Nanobody mutations against ester cyclase

The target is an ester cyclase: MRYNHANRKKKSLIRRFVQEVQNQHELQRVGEFMDTQMIDHFYDAQGMPQPNDAVEAFKKFYSGMLAAFPDLTVTIHDIITEGEKVVTYKTFHGTHQGTFKGFPPSGRKISVDVIDIFRLENGKFVEHWAVVDWMSLMQQIGAISQPEL

The starting nanobody, numbered sequentially rather than by an antibody scheme, is: QVQLVESGGGLVQPGGSLRLSCAASGFTLSFYNFAWFRQAPGKEREGVSWLLSRAGLTTYVDSVKDRFTISRHNANNTVYLQMNMLKPEDTAIYYCAAFSPIDIDRSGLPAYYWGQGTQVTVSS

All structures and binding effects described here are predicted by computation, and none has been measured.

The first mutant combines P101L and P110R in the nanobody's CDR3, where P101 rests against the target's N23 and Q24, and P110 against its D71. Predicted binding is far weaker than for the starting design, which is retained. The mutant has no reliable bound structure. Losing both prolines may loosen the loop, or the larger side chains may not fit.

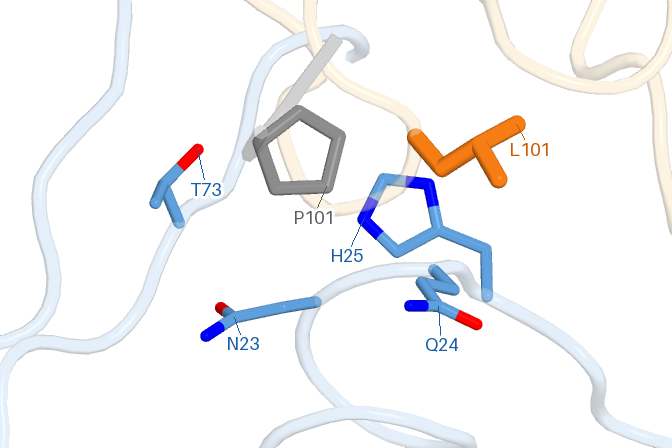
P101L near target N23, Q24, H25 and T73, overlaid on the earlier pose, with the old side chain gray, the new one orange and target residues blue. Here and below, any dashes link polar atoms that lie close in one sampled model; some don't hold up in repeat predictions, and the text doesn't count them.

The next mutant carries L52F, P110V and Y112W. In CDR2, L52 touches the target's L66 and P70; in CDR3, P110 and Y112 lie against target D71, to which Y112 also hydrogen-bonds. Computed binding goes down sharply, and the mutations are dropped. No dependable placement emerges. Tryptophan lacks the tyrosine hydroxyl and phenylalanine may crowd the hydrophobic patch, but neither effect is isolated.

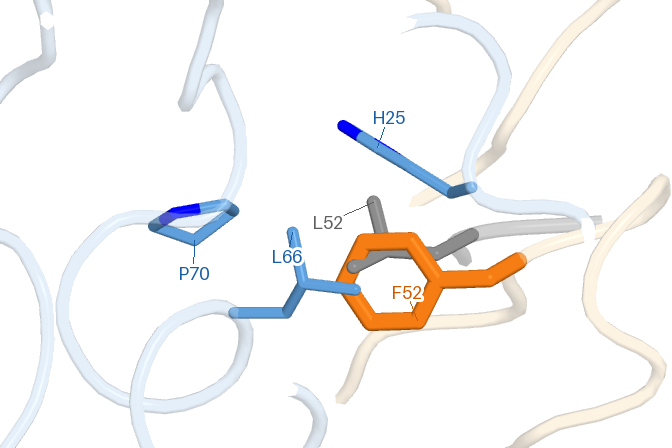
L52F beside target H25, L66 and P70.

L57V and F99Q alter a CDR2 leucine that touches target L66 and a CDR3 ring that covers target P70 and D71. The pair greatly underperforms the starting design in silico and is set aside. Its contacts are uncertain, though a shorter side chain at 57 and a polar one at 99 would plausibly both give up nonpolar packing.

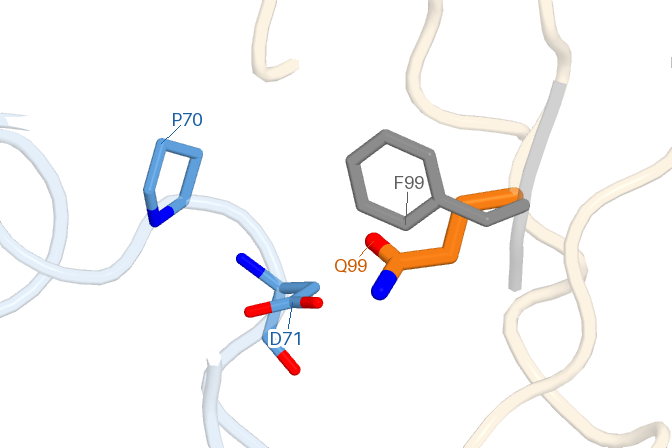
F99Q beside target P70 and D71, overlaid on the earlier pose.

S107D changes a CDR3 serine whose backbone hydrogen-bonds to target H93. Predicted binding is stronger, making this the best design so far. D107 keeps the backbone bond and adds a salt bridge to target K109. Since the mutation comes alone, the gain belongs to it, probably because it places a negative charge beside the lysine without sacrificing the existing contact.

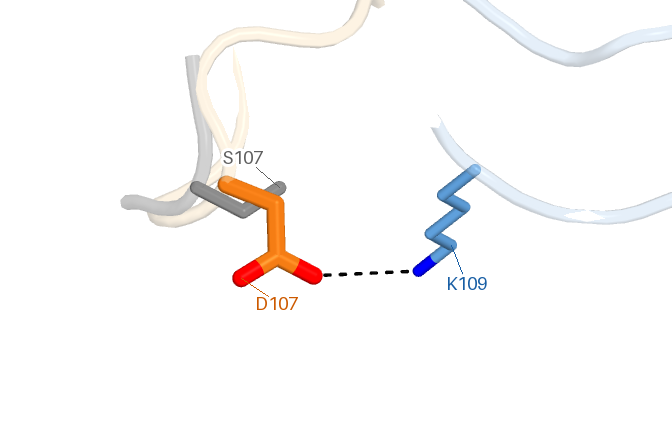
S107D with target K109.

On that background come R54K, P101N and Y112K. R54 in CDR2 forms a salt bridge with target E26, P101 meets target N23 and Q24, and Y112 hydrogen-bonds to target D71. Together they are predicted to be very harmful, and the mutant is discarded. It has no trustworthy binding geometry. Lysine at 112 could complement D71 in charge, but may be a poor substitute for a ring that both packs and positions a hydrogen bond.

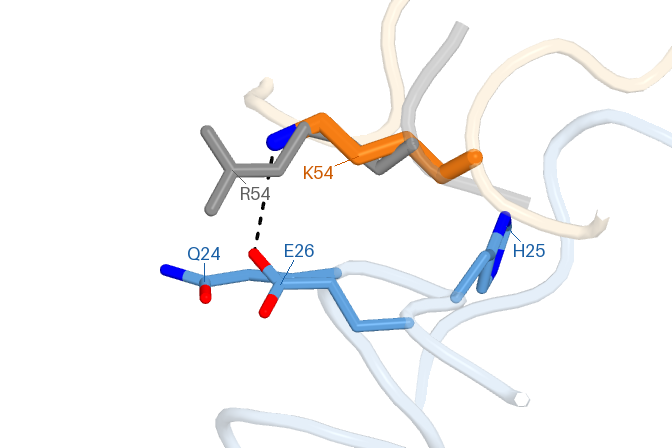
R54K near target Q24, H25 and E26.

Another mutant groups F99Y, P101N and D103N in CDR3. F99 lies on target P70 and D71, P101 on target N23 and Q24, and D103 has no consistent partner. It outperforms the best design so far in silico, and all three mutations carry forward. Y99 keeps the ring's packing and adds a hydrogen bond to the P70 backbone. N101 hydrogen-bonds to the target's H25 and the backbone of its N23 and L72, while touching its T73. N103 remains unengaged, and nanobody R54 gains a hydrogen bond to target Q24. The new bonds to the target's backbone are a likely source of the gain, although the credit cannot be divided. P101N is evidently acceptable here, which points suspicion at its companions in the previous mutant.

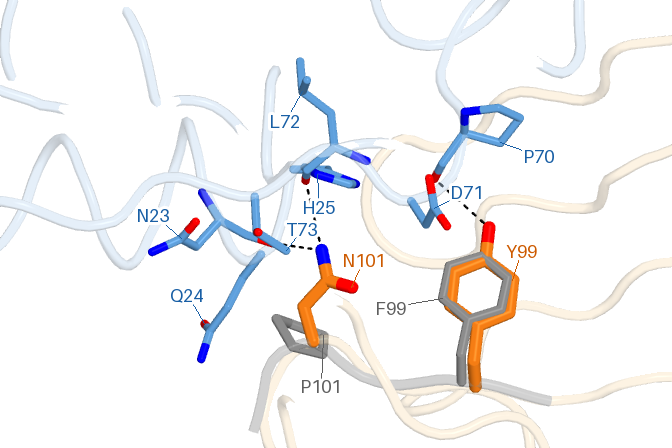
P101N and F99Y among target N23, Q24, H25, P70, D71, L72 and T73.

A55D, N101F and Y112R come next. A55 in CDR2 sits against target H25, joined by a backbone-to-backbone hydrogen bond; N101 bonds to target N23, H25 and L72, and Y112 to target D71. Computed binding drops steeply, leaving the best design so far unchanged. The complex cannot be modelled with confidence. Phenylalanine cannot reproduce the asparagine's side-chain hydrogen bonds, which is one plausible cost among several.

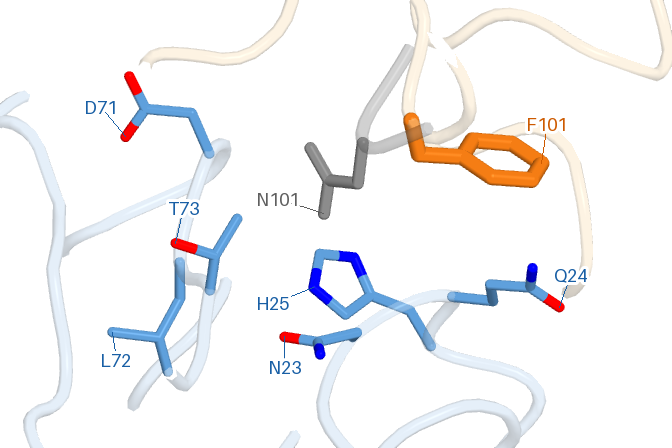
N101F among target N23, Q24, H25, D71, L72 and T73, overlaid on the earlier pose.

N33R, W50N and L52F surround the target's P70. N33 in CDR1 grazes it and target H25, W50 in CDR2 rests on it and target Q97, and L52 contacts it and target L66. Predicted binding is much weaker, so none is kept. With no settled structure, the reason is conjecture: removing the tryptophan ring while enlarging two nearby side chains may spoil the fit around the proline.

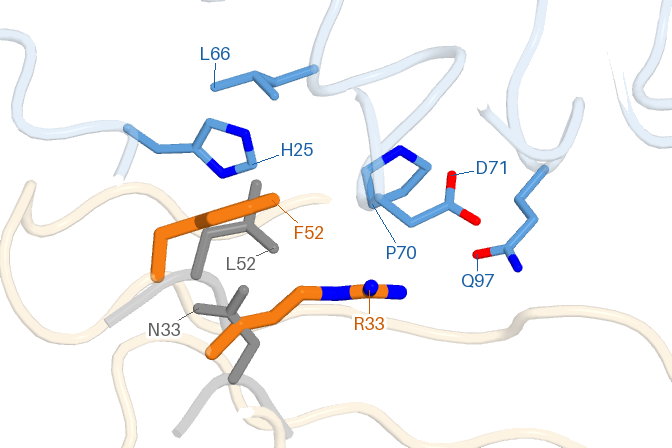
L52F and N33R near target H25, L66, P70, D71 and Q97.

T59V and N101L replace a CDR2 threonine touching target A67 and the asparagine bonded to target N23, H25 and L72. This mutant underperforms by a wide margin in silico and is dropped. Its interface is undefined. Both mutations swap a polar side chain for a nonpolar one of similar size, suggesting that shape alone is insufficient at one or both sites.

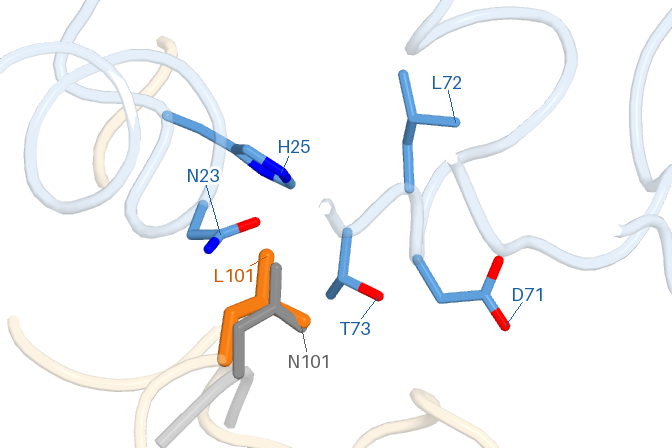
N101L among target N23, H25, D71, L72 and T73.

N33L is then paired with T59N. The nanobody's N33 only brushes target H25 and P70, while T59 leans on target A67. The combination is predicted to be strongly harmful and goes no further. No convincing bound arrangement appears, and the modest original contacts do not explain so large a loss.

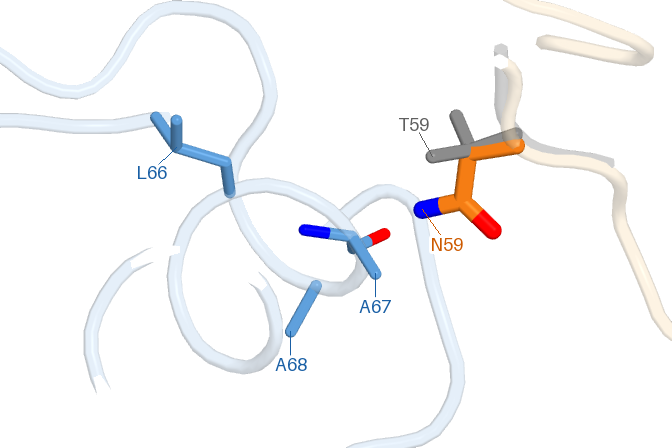
T59N near target L66, A67 and A68, overlaid on the earlier pose.

P110L and Y112R both change neighbours of target D71, which the proline touches and the tyrosine hydrogen-bonds. Computed binding falls far below that of the best design so far, which stands. New contacts cannot be assigned. An arginine near an aspartate does not guarantee a useful salt bridge, and the loop may depend on the shape that proline and tyrosine provide.

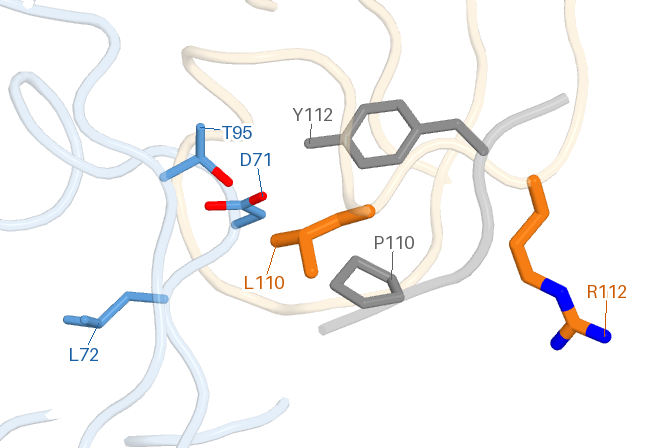
Y112R and P110L near target D71, L72 and T95, overlaid on the earlier pose.

The following mutant has L52P, A55G and G108D. L52 contacts target L66 and P70, A55 pairs its backbone with that of target H25, and the backbone of G108 in CDR3 bonds to target T73. Predicted binding is far weaker, and the set is rejected. The nanobody's placement is unreliable. Each mutation adds or removes a proline or glycine, so altered backbone preferences may disturb both loops.

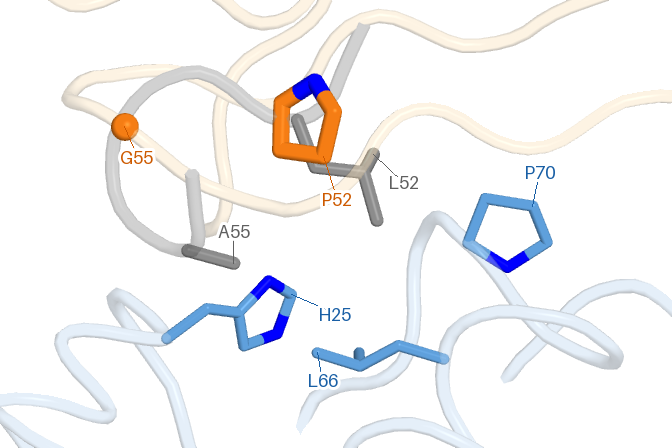
L52P and A55G near target H25, L66 and P70, overlaid on the earlier pose.

I102N and A111K change two CDR3 residues: I102 skims target Q24, and A111 has no lasting target contact. Computed binding goes up, and both join the best design so far. N102 now hydrogen-bonds to Q24, while K111 finds no steady partner. An amide probably suits the glutamine better than a hydrocarbon does, though an indirect contribution from the lysine cannot be excluded.

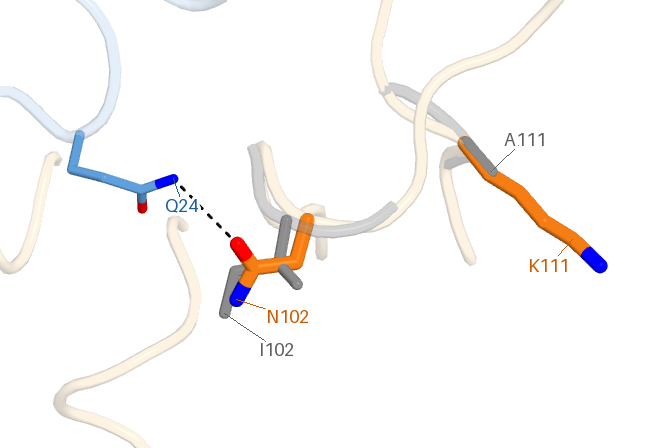
I102N and A111K with target Q24.

T59G and Y112F act on the threonine against target A67 and the tyrosine that both touches and hydrogen-bonds to target D71. In silico, the mutant underperforms severely and is not retained. It yields no dependable complex. Phenylalanine keeps the ring but lacks the hydroxyl, so the D71 bond may matter; equally, glycine removes the side chain at 59 and may loosen that segment.

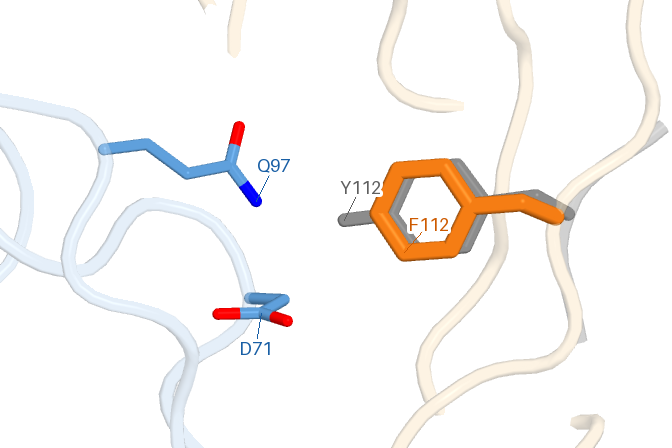
Y112F near target D71 and Q97.

R54K is next made alone, replacing the arginine that lies against target Q24 and E26 and forms a salt bridge with the latter. It is predicted to be harmless but brings no clear gain, so R54 stays. K54 touches both residues and hydrogen-bonds to Q24, perhaps offsetting the lost salt bridge. This tolerance makes Y112K the likeliest culprit in the earlier mutant with R54K and P101N, although the background differs.

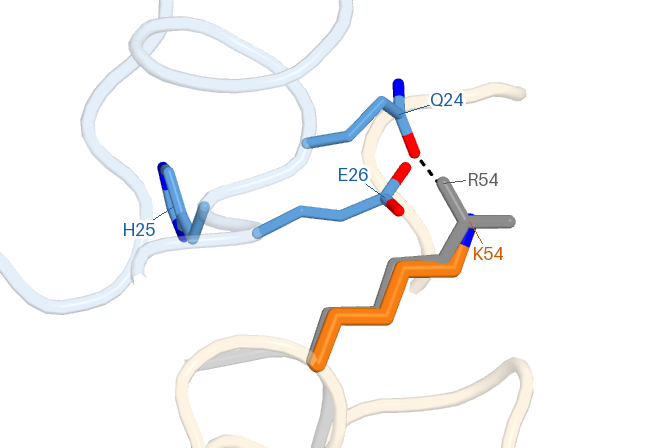
R54K beside target Q24, H25 and E26.

R54K is also combined with I104L. R54 contacts target Q24 and E26 as before, and I104 in CDR3 just reaches target T73. Computed binding is about unchanged, and neither mutation is adopted. K54 again trades the salt bridge for a Q24 hydrogen bond while still touching E26, and L104 settles against T73. That closer packing apparently adds little.

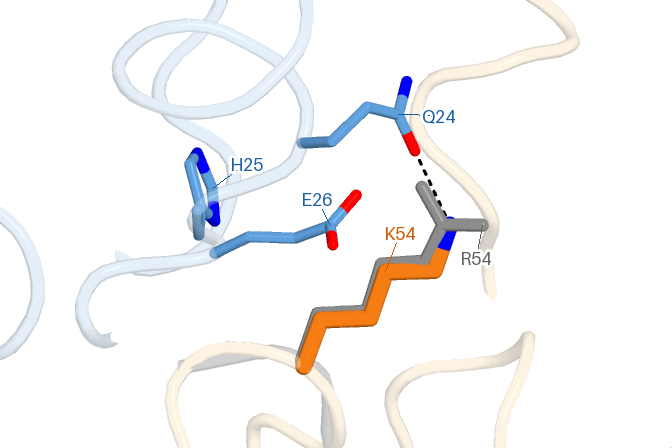
R54K with target Q24, H25 and E26.

The best design overall carries F99Y, P101N, I102N, D103N, S107D and A111K. Its predicted binding is far stronger than the starting nanobody's, and its interface is modelled with confidence. Its sequence is: QVQLVESGGGLVQPGGSLRLSCAASGFTLSFYNFAWFRQAPGKEREGVSWLLSRAGLTTYVDSVKDRFTISRHNANNTVYLQMNMLKPEDTAIYYCAAYSNNNIDRDGLPKYYWGQGTQVTVSS

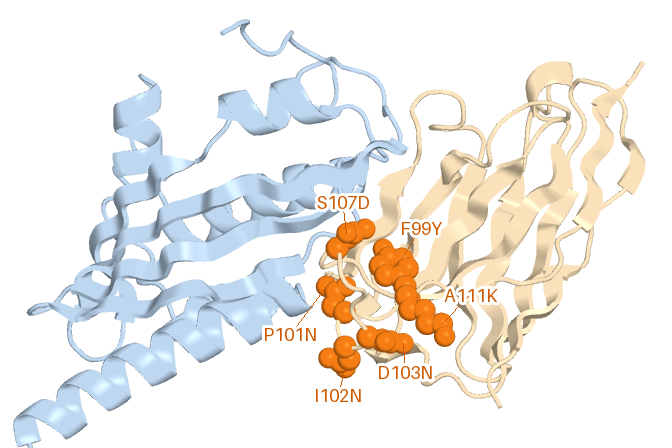
The whole final complex, with the target pale blue, the nanobody pale orange and side chains that differ from the start as orange spheres.

For this target, the predictions favor a preserved hydrophobic patch with well-placed polar groups around it. The nanobody's W50, L52 and L57 supply aromatic and aliphatic surface to the region around target L66 and P70, with T59 against target A67. Nanobody Y99, P110 and Y112 gather around target D71, the tyrosines offering both rings and hydrogen bonds. The favored additions are an acid at 107 facing target K109, a hydroxyl at 99 for the target's P70 backbone, and small amides at 101 and 102 for its N23 and L72 backbone and its Q24. Of these, only D107 is shown to help on its own. The modelled interface also uses backbone bonds from nanobody A55 and G108, and the nonpolar L109 against target H93, G94 and K109. Position 54 accepts arginine or lysine, and leucine is tolerated at 104 alongside that lysine.

The predictions disfavor mutants that put leucine or phenylalanine at 101, or that replace N33, L52, A55, T59, P110 or Y112, including those that offer target D71 a positive charge. These warnings all come from combined mutations, so they mark positions to treat cautiously without proving that any one residue is indispensable.